# Designing an antibody Fv against large ribosomal subunit protein bL27c

Target sequence: MAHKKGSGSTKNGRDSRSKRLGIKKYGGQTVKSGNIIIRQRGMKFKAGLNTKSGKDDTLFATANGIVFFKKRKNKPTTVDIILS

Starting Fv, with VH and VL each numbered sequentially: VH: EVQLQESGPSLVKPSQTLSLTCSVTGDSVDSYQWSWIRKFPGNKLEYMGYIAVFDYLSYHPSLKSRISITRDTSKNQYYLQLNSVTTEDTATYYCAREFPDYWGQGTSVTVSS VL: DIVLTQSPATLSVTPGDSVSLSCRASQSGISLKHWYQQKSHESPRLLIKYASTLDSGIPSRFSGSGSGTDFTLSINSVETEDFGMYFCQQFSNSIMTFGGGTKLEIK

A model of the two together, with the target as the first chain:
Amino acid sequence: MAHKKGSGSTKNGRDSRSKRLGIKKYGGQTVKSGNIIIRQRGMKFKAGLNTKSGKDDTLFATANGIVFFKKRKNKPTTVDIILS
Amino acid sequence: EVQLQESGPSLVKPSQTLSLTCSVTGDSVDSYQWSWIRKFPGNKLEYMGYIAVFDYLSYHPSLKSRISITRDTSKNQYYLQLNSVTTEDTATYYCAREFPDYWGQGTSVTVSS
Amino acid sequence: DIVLTQSPATLSVTPGDSVSLSCRASQSGISLKHWYQQKSHESPRLLIKYASTLDSGIPSRFSGSGSGTDFTLSINSVETEDFGMYFCQQFSNSIMTFGGGTKLEIK
């Protein structure tokens, strides 16, 4: 087994669940309905075309297509899915 | 209005690196997607790659070993480097935004001894 | 590996004729499906978005149609300013692809 003796008391990775925050699908990437695009706390990114936010502020695709990020001056970045 | 302008050398020798600059006005280079596209003699267009938000990069597979796209937000510019050029890289090079919905004027580059 | 095949390669017409330009993708799952015009010594110009939506400022004689892998640009009553190259385009998996072009020229 590889080098797993971190300085902490944890023997195995404690949180290997998919709750890590961040962008999961970048601009230009293809997605299917239900794919998670962004895991976030708070609405730093807003749902746009063919996306929806979940109870935990996760943004996910509601259709198949391509991810696009649209940023406008002084407005939150919006995530759109452009249909295939 | 968004405007893009390419600049750089018009002549590059084989085996050298082609370096081009796209100067952008009317929008920020740290937003959207910013592409490099070239047109060969014979009117064929080739997508080369783009840089998007959070420095996400996409390169055409045929160019992955030779291409680099970067940006400088303080100058509102983004750049193309294409290493080890050959005469087959002779083309008009365009920078472009997003879909593309805006194109630069294009800059002609000849690769020749 | 998506190839867009445009046909015909050259279309020779008289002003006033109506024409259709074809684009066919080698695979399904393509997106955007834009059309571009490029006249001599100019940059490409976006004409049609999403297969069928005219871009702002484009004359209504241009139209687009199609679904899936086949889409078409139509010009109703070609004008002298319409001669030039026309390219179709798709976007999928972070890769953009252009068709080989159709040259619209005066007969």
């Amino acid at each position: 087994m590889a080098h797993k003796k971190g300085s902490g008391s944890t023997k195995n990775g404690r949180d290997s669940r998919s709750k890590r925050l961040g962008i999961k699908k970048y601009g230009g990437q293809t997605v299917k309905s239900g794919n998670i695009i962004i895991r976030q706390r708070g609405m730093k990114f807003k749902a746009g075309l063919n996306t929806k936010s979940g109870k935990d502020d996760t943004l996910f695709a509601t259709a198949n297509g391509i991810v696009f990020f649209k940023k406008r001056k002084n407005k939150p970045t919006t995530v759109d899915i452009i249909l295939s | 209005e968004v405007q893009l302008q390419e600049s750089g050398p018009s002549l590059v020798k084989p085996s050298q690196t082609l370096s081009l600059t796209c100067s952008v006005t009317g929008d920020s280079v740290d937003s959207y997607q910013w592409s490099w596209i070239r047109k060969f003699p014979g009117n064929k267009l080739e997508y080369m790659g783009y840089i998007a938000v959070f420095d996400y990069l996409s390169y055409h597979p045929s160019l992955k070993s030779r291409i680099s796209i970067t940006r400088d937000t303080s100058k509102n510019q983004y750049y193309l480097q294409l290493n080890s050029v050959t005469t087959e890289d002779t083309a008009t090079y365009y920078c472009a935004r997003e879909f593309p919905d805006y194109w630069g004027q294009g800059t002609s580059v000849t690769v020749s001894s | 590996d998506i190839v867009l095949t445009q046909s015909p390669a050259t279309l020779s017409v008289t002003p006033g004729d109506s024409v259709s330009l074809s684009c066919r993708a080698s695979q399904s799952g393509i997106s955007l499906k834009h059309w571009y015009q490029q006249k001599s010594h100019e940059s490409p110009r976006l004409l049609i978005k999403y297969a069928s939506t005219l871009d702002s400022g484009i004359p209504s004689r241009f139209s687009g149609s199609g679904s899936g892998t086949d889409f078409t640009l139509s010009i109703n009553s070609v004008e002298t300013e319409d001669f030039g190259m026309y390219f179709c385009q798709q976007f999928s998996n972070s890769i953009m692809t252009f068709g080989g072009g159709t040259k619209l020229e005066i007969k």

All structures and binding effects here are computed predictions, not measurements.

## Candidate 1

With proline in place of VH Ser31, is predicted binding stronger or weaker?

Result: Weaker. In CDR-H1, the serine rests against the target's Lys71, whereas the proline variant cannot be placed reliably. Proline's rigid ring and missing backbone NH may distort the loop.

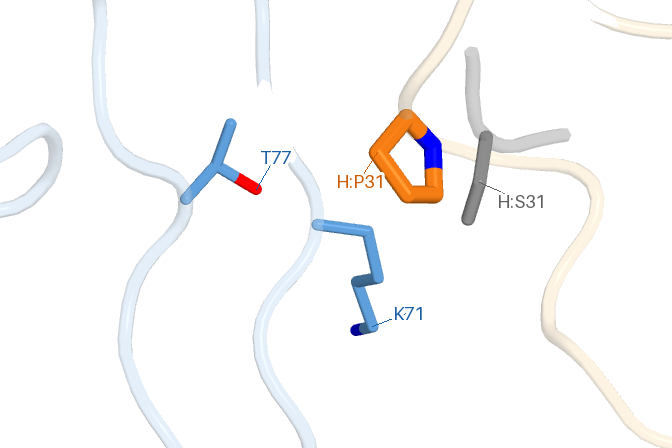
Proline in place of VH Ser31 near target Lys71 and Thr77, with the old side chain gray, the new one orange and target residues blue. Here and below, any dashes link polar atoms that lie close in one sampled model; only those that persist from model to model count as bonds in the text.

## Candidate 2

What does leucine in place of VH Val53 do to predicted affinity?

Result: It raises it. Both residues lie against target Phe69 from CDR-H2, but now VH Phe54 also reaches that ring and VH Gln33 meets target Gly27. The longer hydrophobic side chain probably fills this patch better. This becomes the current lead.

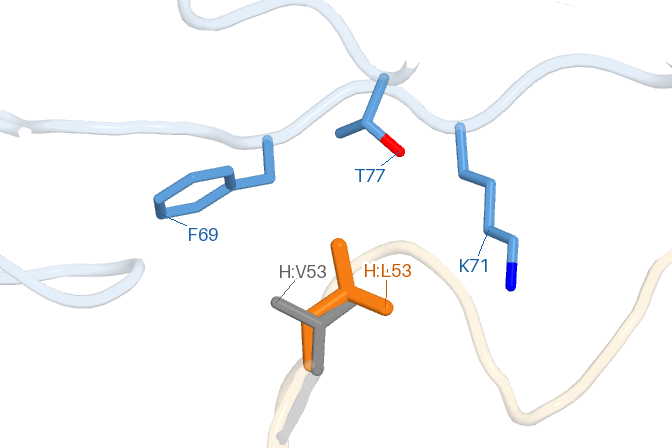
Leucine in place of VH Val53, with target Phe69, Lys71 and Thr77.

## Candidate 3

Is glutamine in place of VL Ile30 expected to keep, gain or lose binding?

Result: It is likely to keep it. The CDR-L1 isoleucine only grazes target Ser84, while glutamine contacts target Thr30 and hydrogen-bonds to the Val31 backbone. However, VL Ser31 and VL Phe91 both leave target Ile66, so gains and losses may cancel. The current lead stands.

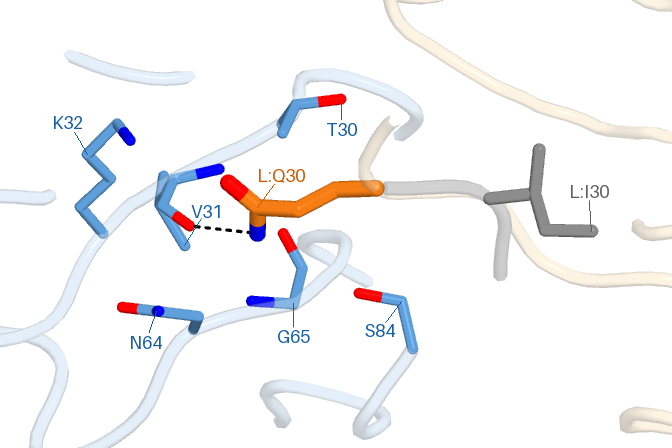
Glutamine in place of VL Ile30, with target Thr30, Val31 and Ser84.

## Candidate 4

True or false: leucine in place of VH Tyr56 costs predicted binding.

Result: True, and the loss is large. The CDR-H2 tyrosine lies against target Tyr26 and Gln29, and with leucine no dependable binding arrangement emerges. A purely hydrophobic side chain may suit this partly polar surface poorly.

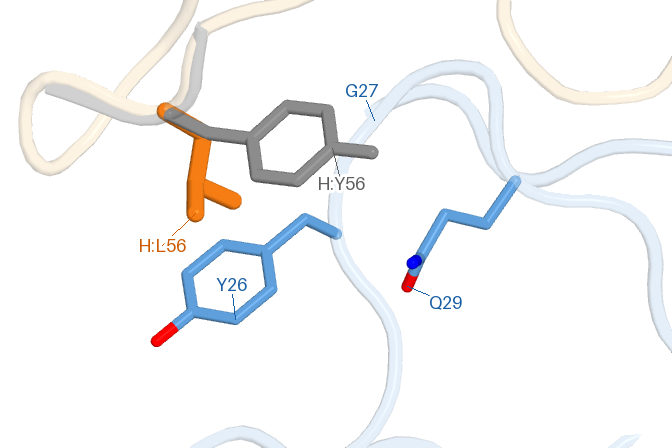
Leucine in place of VH Tyr56, overlaid on the earlier complex, with target Tyr26, Gly27 and Gln29.

## Candidate 5

With leucine in place of VH Tyr32 and glutamine in place of VL Ser92, is predicted binding stronger or weaker?

Result: Neither; about equal. Old and new residues alike only skim the target, VH position 32 at Phe69 and Lys71 and VL position 92 at Thr30. VL Phe91 loses target Phe68 without evident cost. Neither mutation is kept.

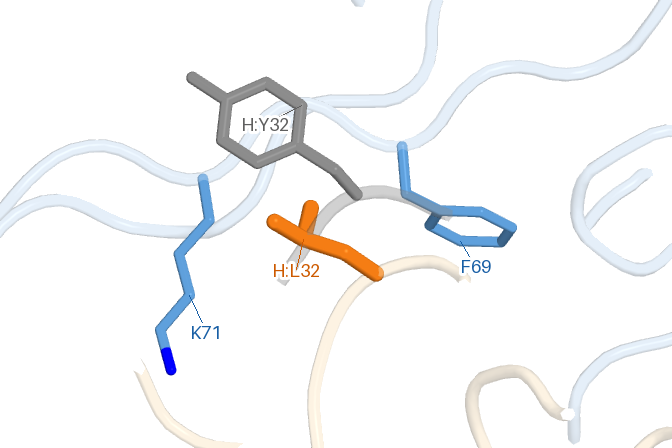
Leucine in place of VH Tyr32, with target Phe69 and Lys71.

## Candidate 6

How does leucine in place of VL Ser94 affect predicted affinity?

Result: It reduces it. This CDR-L3 position keeps its backbone hydrogen bond with target Gly28, and leucine adds contact with Gly28 and Gln29. Yet VH Gln33, Phe54 and Tyr56 lose their respective contacts with target Gly28, Phe69 and Gln29, suggesting that the added bulk displaces VH.

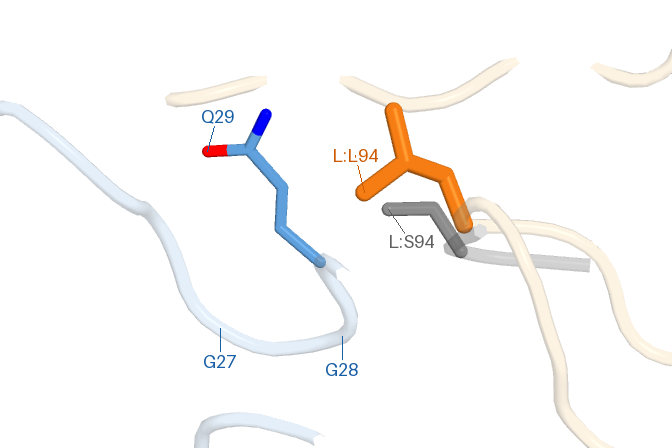
Leucine in place of VL Ser94, with target Gly27, Gly28 and Gln29.

## Candidate 7

With aspartate in place of VH Glu98 and methionine in place of VL Ser31, should we expect binding to be kept, gained or lost?

Result: Some is likely to be lost. In CDR-H3, aspartate still meets target Phe68. Methionine gives up serine's hydrogen bond to the target Leu83 backbone and spreads across Gly65, Ile66 and Ser84. VL Asn93 loses its hydrogen bonds to target Thr30, and VL Phe91 leaves Phe68. These losses may matter, but neither mutation can be singled out.

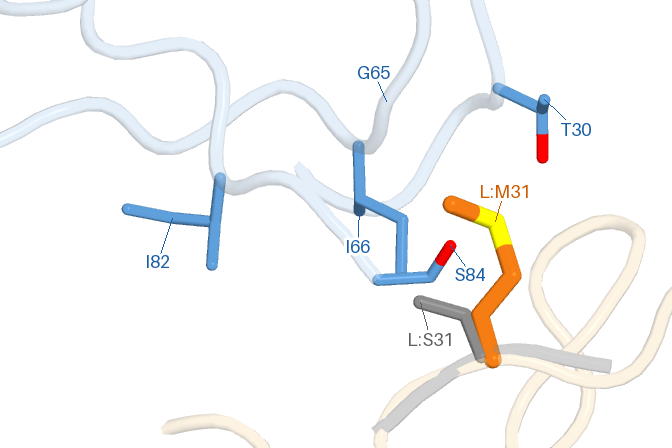
Methionine in place of VL Ser31, the earlier binder overlaid, with target Gly65, Ile66 and Ser84.

## Candidate 8

True or false: glutamate in place of VH Tyr32 costs predicted binding.

Result: False; it gains binding and becomes the current lead. The contacts do not explain why: glutamate, like tyrosine, only brushes target Phe69, and VH Gln33 loses contacts with target Gly27 and Gly28. A negative charge near target Lys70 and Lys71 might help, as might shedding the bulky ring.

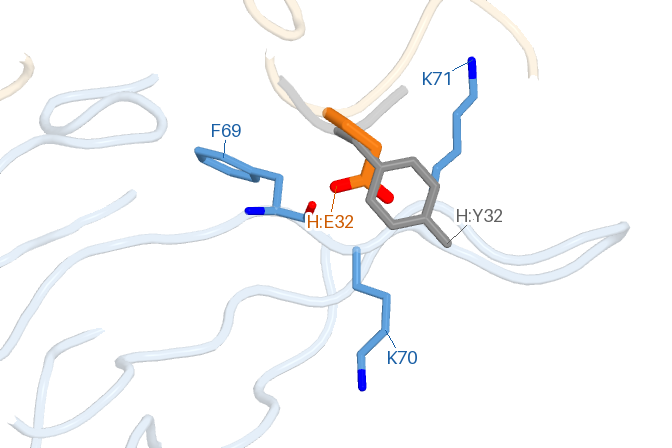
Glutamate in place of VH Tyr32, with target Phe69, Lys70 and Lys71.

## Candidate 9

Does leucine in place of VL Ile30 make predicted binding stronger or weaker?

Result: Neither. Both isomers make only glancing contact with target Ser84, so their different branching probably matters little. The current lead stands.

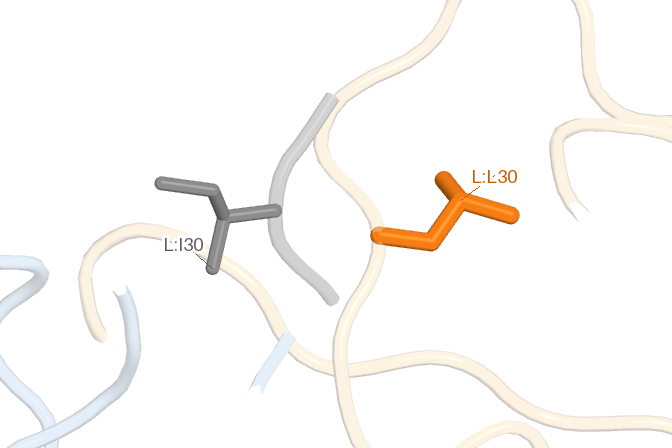
Leucine in place of VL Ile30, the earlier binder overlaid, with no target residue close enough to draw.

## Candidate 10

What happens to predicted affinity with methionine in place of VH Tyr56?

Result: It falls sharply. In the current lead, tyrosine lies against target Tyr26 and Gln29 and hydrogen-bonds to the latter. Methionine, like leucine, leaves the binding arrangement uncertain, so flexibility apparently cannot make up for a nonpolar side chain here.

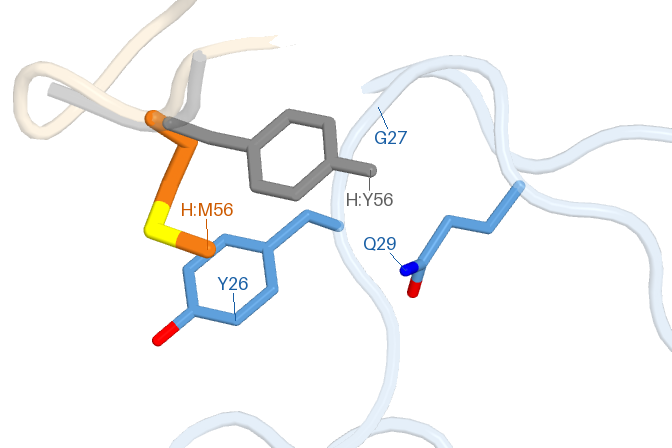
Methionine in place of VH Tyr56, overlaid on the earlier complex, with target Tyr26, Gly27 and Gln29.

## Candidate 11

Are phenylalanine in place of VH Gln33 and methionine in place of VL Ser31 together expected to keep, gain or lose binding?

Result: They are likely to gain it. Both replace faint contacts with closer packing: phenylalanine on target Gly28, where a flat ring can approach the backbone, and methionine on Gly65, Ile66 and Ser84. This may outweigh a lost hydrogen bond between VH Asp30 and target Lys71. Neither mutation is tested alone, and both enter the current lead.

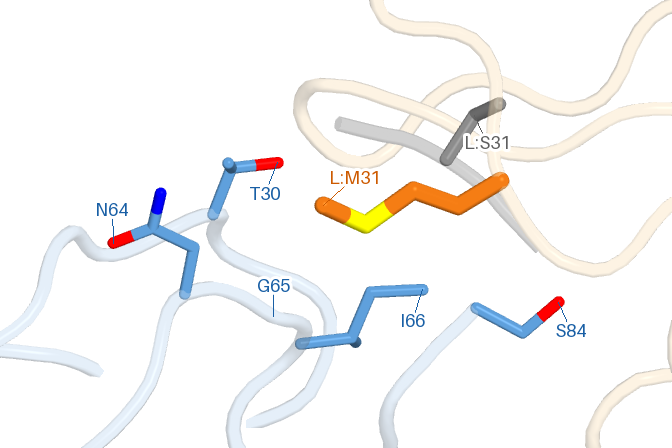
Methionine in place of VL Ser31, with target Gly65, Ile66 and Ser84.

## Candidate 12

True or false: lysine in place of VH Tyr56 costs predicted binding.

Result: False; binding is retained. Lysine still lies along target Tyr26, although it loses Gln29, and hydrogen bonds from VH Tyr50 to target Gly27 and VL Asn93 to target Thr30 disappear. A long side chain with a polar tip may be enough, though leucine and methionine are compared against earlier leads. Tyrosine stays.

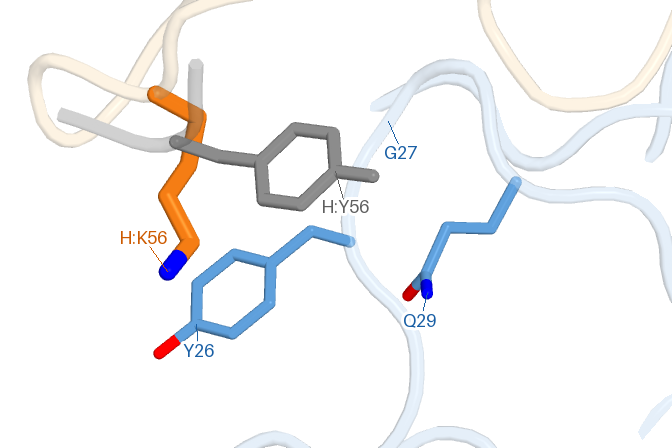
Lysine in place of VH Tyr56, with target Tyr26, Gly27 and Gln29.

## Candidate 13

With methionine in place of VH Phe99 and tyrosine in place of VL Asn93, is predicted binding stronger or weaker?

Result: About equal. In CDR-H3, methionine fails to hold phenylalanine's contacts with target Phe68 and Ile82. Tyrosine keeps the backbone hydrogen bond to target Thr30 and adds packing there, perhaps compensating. Neither is kept.

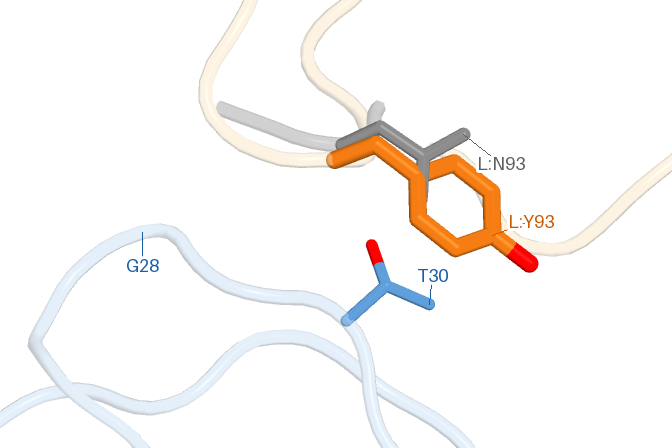
Tyrosine in place of VL Asn93, with target Gly28 and Thr30.

## Candidate 14

What does tyrosine in place of both VH Phe33 and VH Phe54 do to predicted affinity?

Result: It leaves it about the same. VH Tyr33 extends from target Gly28 to Gly27 and Phe68 and hydrogen-bonds to the Val67 backbone. VH Tyr54 stays among target Ile23, Tyr26, Phe45 and Phe69, adding a hydrogen bond to Thr77. The new bonds may only repay the cost of taking hydroxyls out of water, and VL Ser94 loses one to target Gly28. The current lead stands.

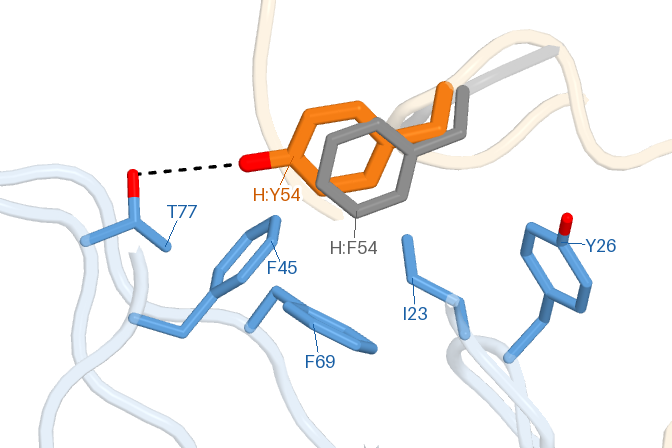
Tyrosine in place of VH Phe54, with target Ile23, Tyr26, Phe45, Phe69 and Thr77.

## Candidate 15

Is lysine in place of VH Glu32 expected to keep, gain or lose binding?

Result: It is likely to lose some. In the current lead, glutamate packs against target Phe68 and Phe69 and hydrogen-bonds to the Phe69 backbone. Lysine makes no lasting contact, and VH Phe99 leaves target Phe68 and Ile82. Repulsion from target Lys70 and Lys71 is a plausible cause.

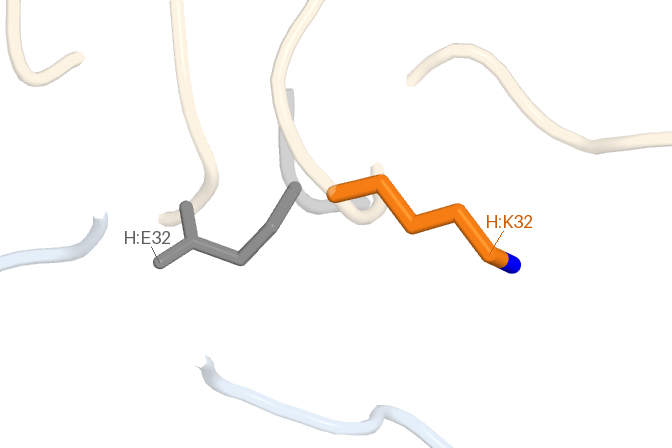
Lysine in place of VH Glu32, the earlier binder overlaid, with no target residue close enough to draw.

## Candidate 16

True or false: lysine in place of VL Ile30 costs predicted binding.

Result: False; binding is retained. Lysine trades a faint touch on target Ser84 for contact with Asn64. This position seems peripheral, accepting hydrophobic, polar and charged residues alike. Isoleucine stays.

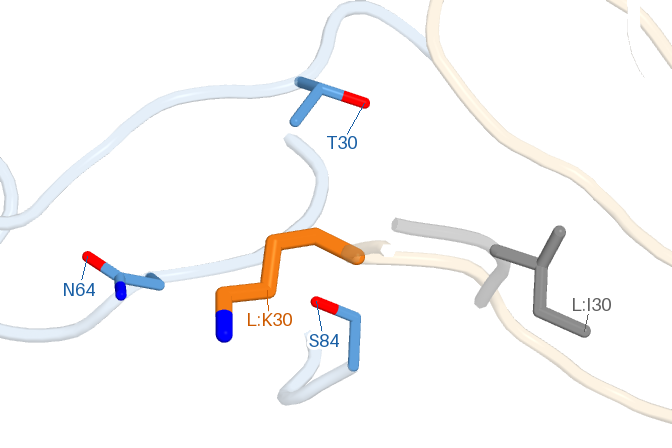
Lysine in place of VL Ile30, the earlier binder overlaid, with target Thr30, Asn64 and Ser84.

## Candidate 17

With glycine in place of VH Glu32, is predicted binding stronger or weaker?

Result: Neither. Glycine loses the side-chain packing but hydrogen-bonds to target Phe69 backbone to backbone, while VH Ser31 gains contact with target Lys71 and VH Phe99 leaves Ile82. A negative charge therefore seems dispensable; reaching the Phe69 backbone may matter more. The current lead stands.

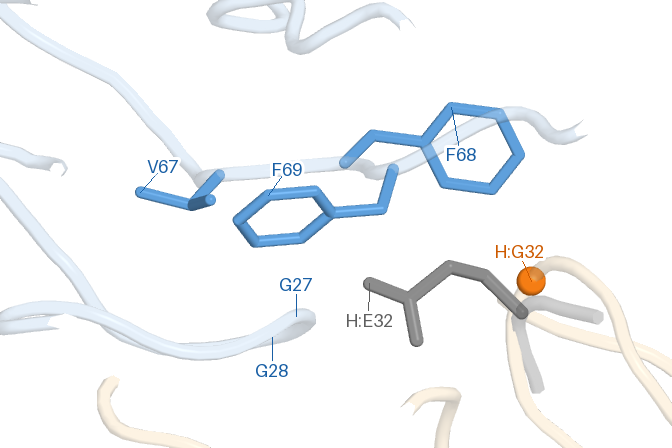
Glycine in place of VH Glu32, with target Val67, Phe68 and Phe69.

## The final design

Candidate 11 is the best overall, with a confidently modelled interface and far stronger predicted binding than the start. It carries VH Glu32, VH Phe33, VH Leu53 and VL Met31.

Final sequence: VH: EVQLQESGPSLVKPSQTLSLTCSVTGDSVDSEFWSWIRKFPGNKLEYMGYIALFDYLSYHPSLKSRISITRDTSKNQYYLQLNSVTTEDTATYYCAREFPDYWGQGTSVTVSS VL: DIVLTQSPATLSVTPGDSVSLSCRASQSGIMLKHWYQQKSHESPRLLIKYASTLDSGIPSRFSGSGSGTDFTLSINSVETEDFGMYFCQQFSNSIMTFGGGTKLEIK

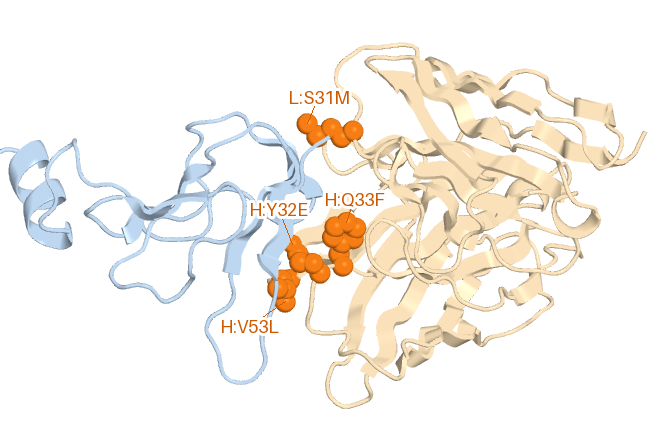
The final complex, target pale blue and binder pale orange, with side chains that differ from the start as orange spheres.

## What this target wants from a binder

The predictions favor hydrophobic cover for the target's strands and adjoining loops. VH Leu53 meets target Phe69, and an aromatic ring at VH position 54 sits among target Ile23, Tyr26, Phe45 and Phe69. VH Glu98 and VH Phe99 cover target Phe68. An aromatic at VH position 33 over target Gly28 and VL Met31 over target Ile66 are favored as a pair.

Polar contacts complete the modelled interface. VH Tyr50, VL Ser94 and VL Asn93 hydrogen-bond to target Gly27, Gly28 and Thr30 respectively, and VH Asp30 forms a salt bridge with target Lys71. VH position 56 does best with polar-tipped tyrosine or lysine beside target Tyr26, and VH position 32 with glutamate or glycine bonded to the target Phe69 backbone. VL position 30 is permissive.

The predictions disfavor proline at VH position 31, lysine at VH position 32, bulky leucine at VL position 94, the pairing of VH Asp98 with VL Met31 and, most strongly, leucine or methionine at VH position 56.